# Substitutions in an antibody Fv designed against a Bifidobacterium helix-turn-helix protein

The target was a helix-turn-helix domain-containing protein from Bifidobacterium.

Target sequence: MTVRNRNNARNSIDRPVMVKIGGIIKQLRKSLTDVNPPTREGFINAGSDLGLPADWITEKSLANIENGLNMPSLRTLYNLSIALQTDTTDLFVKISRAFLNDDKRKPTNGQTKQ

Starting Fv, numbered sequentially along each chain: VH: QVQLTESGPGLVAPSQSLSITCTVSGFSITRSDLHWVRQPPGKGLEWLVVIDIFDDKDYNSALKSRLSISKDNSKSQVFLKMNSLQTDDTAMYYCARMDNDVYWGQGTTLTVSS VL: DIELTQSPATLSVTPGDSVSLSCRASQSIDFVLHWYQQKSHESPRLLIKYANSLMSGIPSRFSGSGSGTDFTLSINSVETEDFGMYFCQQMGRPPVTFGGGTKLEIK

All structures and binding changes reported here were computed predictions, and none was measured.

## Trial 1: VH R31L

Variant VH R31L, assessed against the target, showed a large loss in predicted affinity. In CDR-H1, Arg31 had hydrogen-bonded to the backbone of target Leu28 and Leu84 and to Ser31, while packing against Leu28 and Ser31. The variant could not be placed reliably on the target, probably because a leucine side chain cannot donate hydrogen bonds.

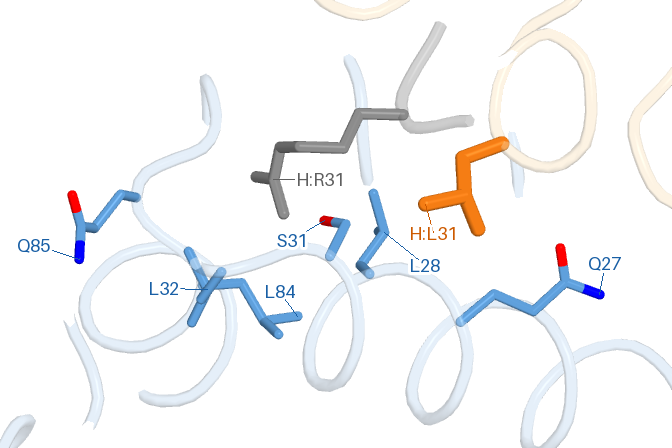
VH R31L is shown with the old side chain in gray, the new one in orange, and target residues including Leu28, Ser31 and Leu84 in blue. Here and below, any dashes link polar atoms that lie close in one sampled model; some don't hold up in repeat predictions, and the text doesn't count them.

## Trial 2: VH R31Y

VH R31Y seemed to diminish predicted affinity sharply. Again, no dependable binding mode emerged. Tyrosine offers a packing surface and a hydroxyl, but apparently could not replace the flexible reach and multiple donors of arginine.

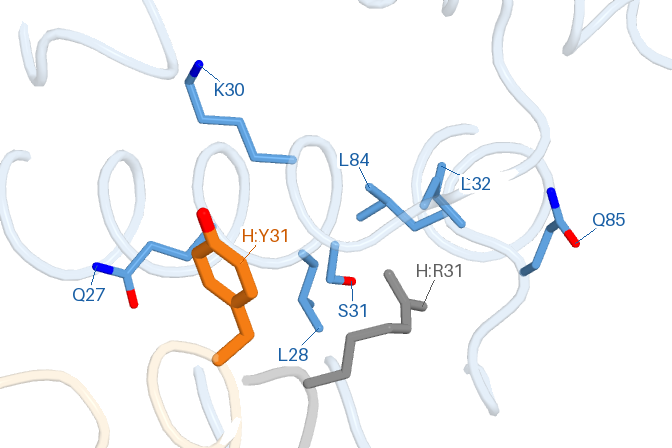
VH R31Y is shown near target Leu28, Ser31 and Leu84.

## Trial 3: VL Y50F

The VL Y50F variant was predicted to be a much weaker binder than the running best, still the starting design. Tyr50 in CDR-L2 had lain against target Thr89, Asp90 and Val93 and hydrogen-bonded to Asp90, whereas the variant's placement was uncertain. Since phenylalanine lacks only the hydroxyl, that hydrogen bond was probably important.

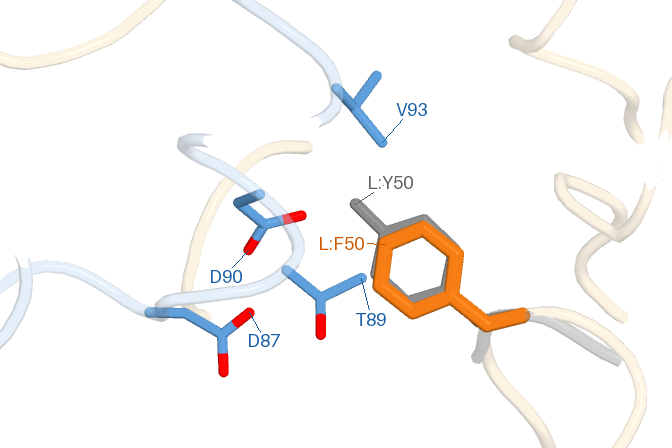
VL Y50F is shown with target Asp87, Thr89, Asp90 and Val93.

## Trial 4: VH D99E

Once VH D99E was introduced, the Fv became a tighter binder in the prediction. Both residues at this CDR-H3 position formed a salt bridge with target Lys94, and the only contact change was that VH Phe54 stopped packing on target Gln27. The longer glutamate may have reached the lysine more comfortably, although the contacts did not establish this. The substitution was carried forward in the running best.

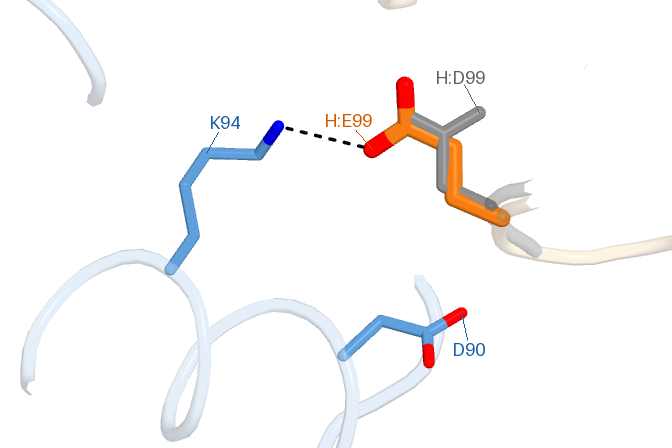
VH D99E is shown with target Asp90 and Lys94.

## Trial 5: VH I53F

As a result of VH I53F, predicted affinity was neither appreciably gained nor lost. Ile53 in CDR-H2 had packed on target Gln27, and the larger phenylalanine also reached Ile24, Leu28 and Lys94. However, VH Glu99 gave up its salt bridge to target Lys94 and rested against Asp90 instead, which may have offset the added packing. Ile53 was retained.

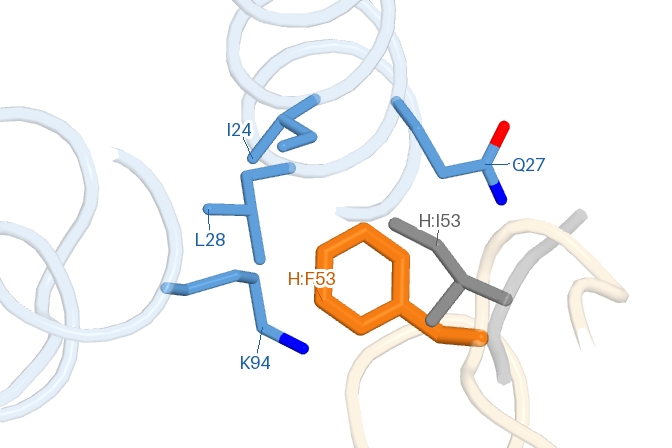
VH I53F is shown with target Ile24, Gln27, Leu28 and Lys94.

## Trial 6: VH T30D

Variant VH T30D showed essentially no change in computed affinity. This CDR-H1 position hydrogen-bonded to target Gln27 through its own backbone both before and after, which likely explained the tolerance of a new negative charge. Thr30 was kept.

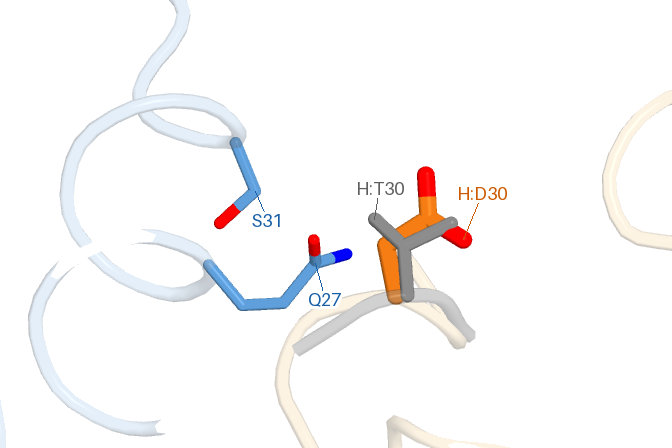
VH T30D is shown with target Gln27 and Ser31.

## Trial 7: VL R93F

VL R93F appeared to reduce predicted affinity greatly and was not adopted. Arg93 in CDR-L3 had only grazed target Leu100, yet the variant had no well-defined position on the target. So slight a contact did not explain the loss, and an indirect effect on the loop remained possible.

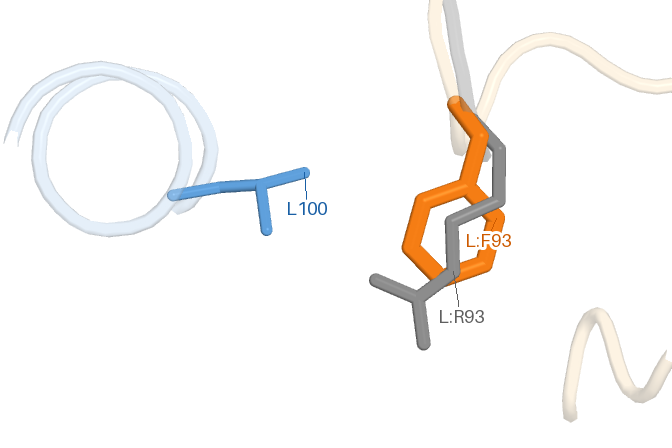
VL R93F is shown near target Leu100, with the variant superimposed on the earlier design's pose.

## Trial 8: VH D56E

The VH D56E variant was predicted to bind much like the running best. Glutamate preserved the salt bridge that Asp56 in CDR-H2 had made with target Lys20, suggesting that the flexible lysine could accommodate either acid. Asp56 stayed in place.

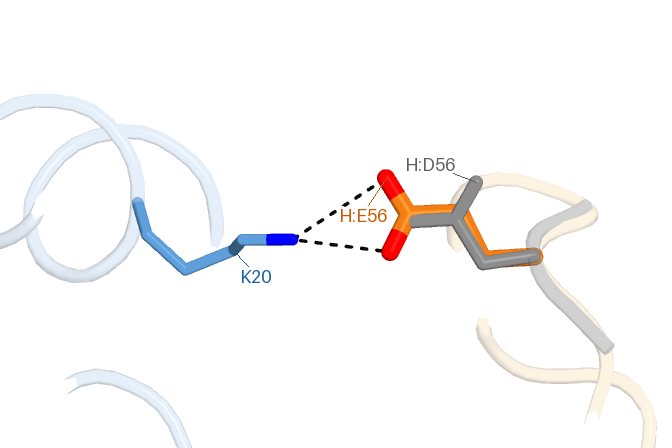
VH D56E is shown with target Lys20.

## Trial 9: VH D52G

With VH D52G introduced, the modelled Fv became neither a tighter nor a weaker binder. Asp52 in CDR-H2 had formed a salt bridge with target Lys20, whereas glycine merely brushed Arg97. VH Asp56 also lost its bridge to that lysine.

New contacts may have compensated: VH Asp33 paired with target Arg97, VH Arg31 hydrogen-bonded to the backbone of target Gln85, and VH Ile53 packed against target Ile24. Asp52 was retained.

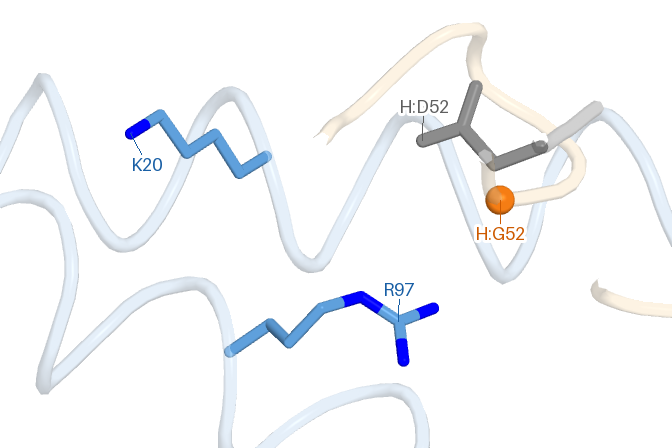
VH D52G is shown with target Lys20 and Arg97.

## Trial 10: VL K49Y

As a result of VL K49Y, predicted affinity fell steeply. Lys49, a framework residue, had formed a salt bridge with target Asp90, while tyrosine made no persistent target contact. VL Phe31 gained packing on target Val93, but this apparently could not make up for the missing charge pair. The substitution was discarded.

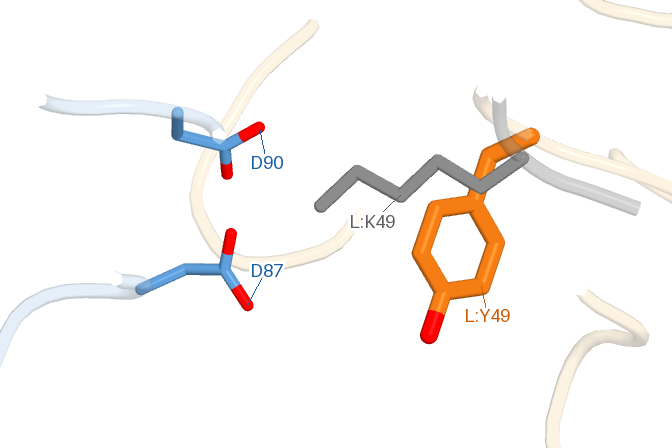
VL K49Y is shown with target Asp87 and Asp90.

## Trial 11: VH F54L

Variant VH F54L showed a large gain in predicted affinity. Phe54 in CDR-H2 had packed on Lys20, Gly23 and Ile24 of a target helix, and leucine kept these contacts while adding Gln27. Neighboring VH Ile53 extended its packing to target Ile24 and Leu28, and VH Arg31 gained a hydrogen bond to the backbone of target Gln85.

The smaller, branched side chain probably let the loops settle more closely against the helix. F54L joined D99E in the running best.

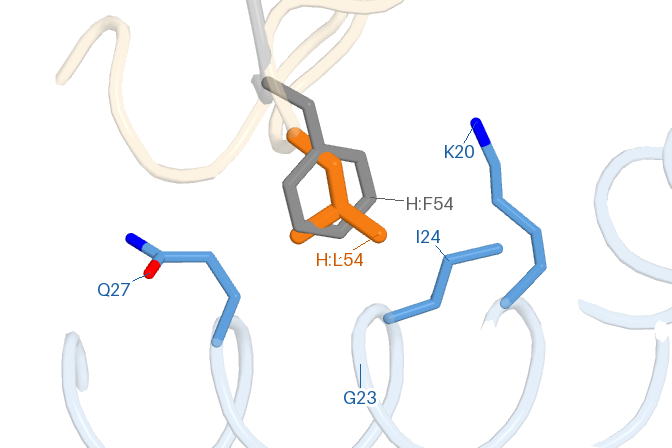
VH F54L is shown with target Lys20, Gly23, Ile24 and Gln27.

## Trial 12: VH D58Y

VH D58Y seemed to leave predicted affinity intact. Asp58 in CDR-H2 had no consistent target contact, whereas tyrosine hydrogen-bonded to target Lys20 and packed on Asn101. Hydrogen bonds from VH Arg31 to the target Gln85 backbone and from VH Asn100 to target Thr86 disappeared, possibly cancelling the benefit. Asp58 was kept.

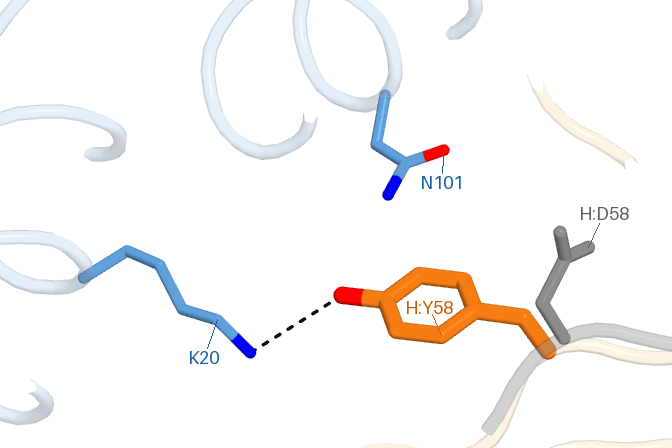
VH D58Y is shown with target Lys20 and Asn101.

## Trial 13: VH T30R

The VH T30R variant was about equal to the running best in computed binding, and Thr30 remained. The backbone hydrogen bond to target Gln27 persisted. Together with T30D, this suggested that the position contributed through its main chain and accepted either charge.

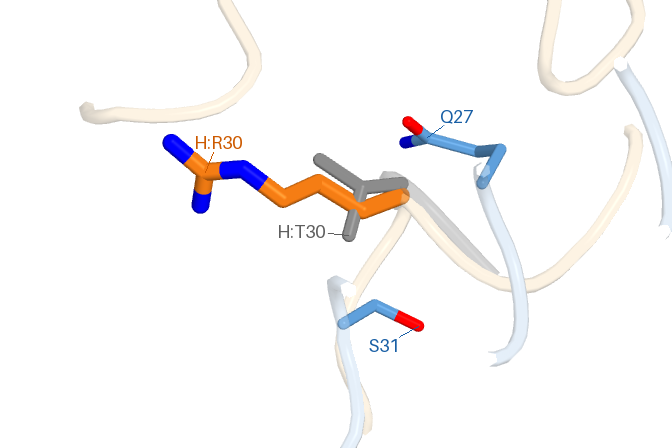
VH T30R is shown with target Gln27 and Ser31.

## Trial 14: VL Y50F

Once VL Y50F was introduced again, now alongside VH D99E and F54L, the Fv became a weaker binder in the prediction. The loss was clear, though smaller than in trial 3. Phenylalanine lost the hydrogen bond and packing with target Asp90 and only skimmed Thr89 and Val93. The hydroxyl thus appeared to help hold the ring against the helix, and Tyr50 was retained.

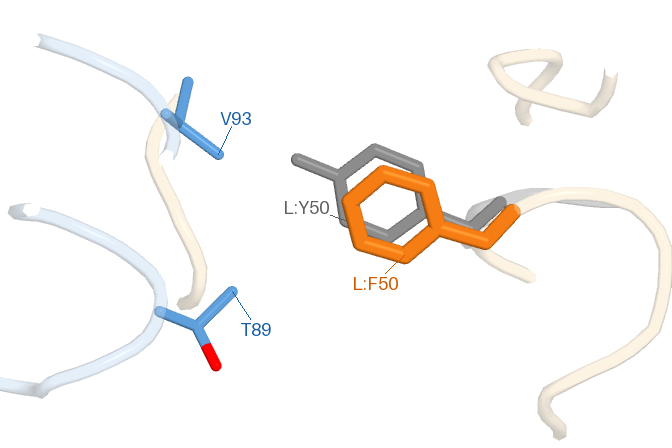
VL Y50F is shown with target Thr89 and Val93, with the earlier binder superimposed on the new pose.

## Trial 15: VL F31P

VL F31P resulted in little gain or loss of predicted affinity. Phe31 in CDR-L1 had packed on target Thr89, while proline made no lasting contact. Packing of VL Tyr50 on target Asp90 and of VL Pro94 on target Arg97 was also lost, so these nonpolar contacts seemed to contribute little. Phe31 was kept.

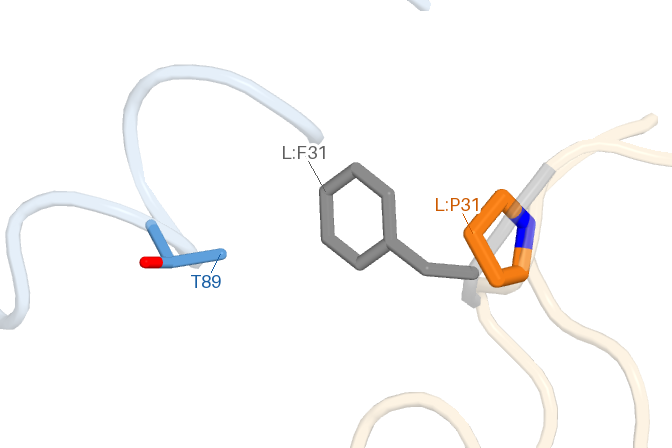
VL F31P is shown with target Thr89.

## Trial 16: VH D56K

Variant VH D56K showed a large loss in computed affinity and was set aside. The salt bridge to target Lys20 vanished, and the new lysine found no stable partner. VL Phe31 also lost its packing on target Thr89, and VL Pro94 lost both its packing on target Arg97 and its backbone hydrogen bond to Lys104.

Because the same bridge had been lost without penalty in trial 9, repulsion between the two lysines was a likelier cause than the missing bridge alone.

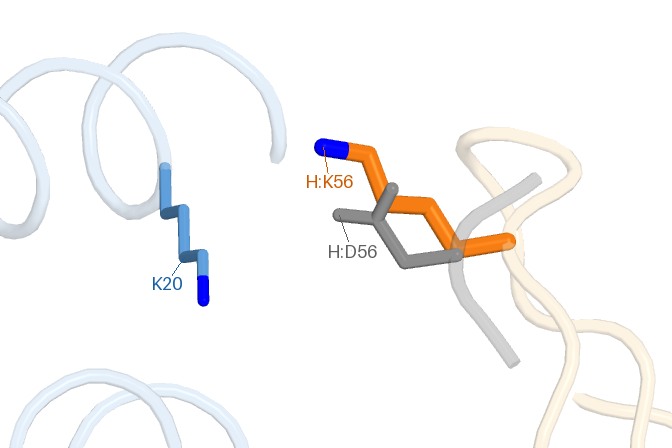
VH D56K is shown with target Lys20.

## Trial 17: VL M91L

VL M91L appeared to leave predicted affinity about the same. This CDR-L3 position hydrogen-bonded to target Arg97 through its own backbone, and the exchange of one hydrophobic side chain for another preserved that bond. Met91 was retained.

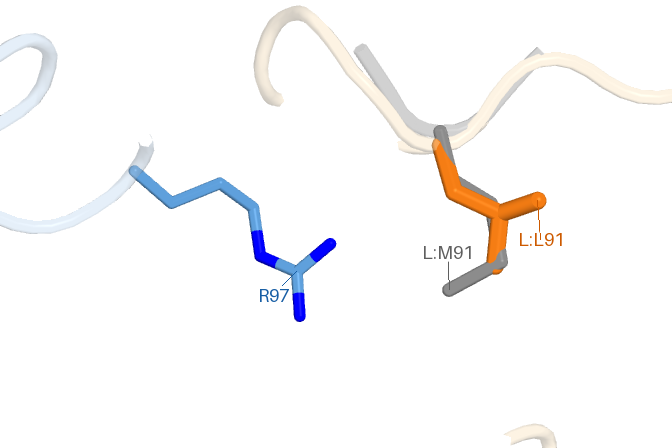
VL M91L is shown with target Arg97.

## Final design and target preferences

The best design overall carried VH D99E and VH F54L. It was predicted to bind far more strongly than the starting Fv, with a confidently modelled interface.

Final sequence: VH: QVQLTESGPGLVAPSQSLSITCTVSGFSITRSDLHWVRQPPGKGLEWLVVIDILDDKDYNSALKSRLSISKDNSKSQVFLKMNSLQTDDTAMYYCARMENDVYWGQGTTLTVSS VL: DIELTQSPATLSVTPGDSVSLSCRASQSIDFVLHWYQQKSHESPRLLIKYANSLMSGIPSRFSGSGSGTDFTLSINSVETEDFGMYFCQQMGRPPVTFGGGTKLEIK

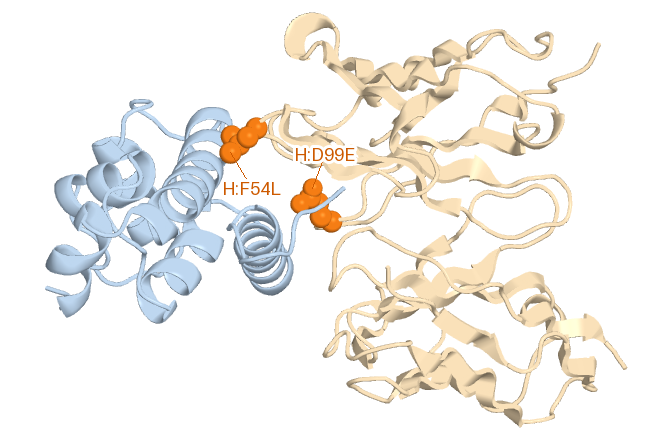
The whole final complex is shown with the target in pale blue, the binder in pale orange, and the side chains that differ from the start as orange spheres.

The predictions favored arginine at VH 31, donating hydrogen bonds to the backbone of target Leu28, Leu84 and Gln85. At target Asp90 they favored both a positive charge from VL Lys49 and a hydroxyl from VL Tyr50. Along the target helix from Lys20 to Leu28 they favored compact hydrophobic packing, with leucine preferred to phenylalanine at VH 54 and no advantage from enlarging VH Ile53.

The target's lysines were met by acids. VH Asp33 and VH 99 paired with Lys94, with glutamate preferred at 99. VH Asp52 and VH 56 paired with Lys20, where either acid served at 56 and Asp52 could give way to glycine. VH Asn100 hydrogen-bonded to target Thr86, Asp87 and Asp90 but was not varied. The substitutions tried at VH 30, VH 58, VL 31 and VL 91 were tolerated without benefit.

The predictions argued against leucine or tyrosine at VH 31, lysine at VH 56, tyrosine at VL 49, and phenylalanine at VL 50 or VL 93. Extra contacts at one position brought no predicted gain when polar contacts were lost elsewhere.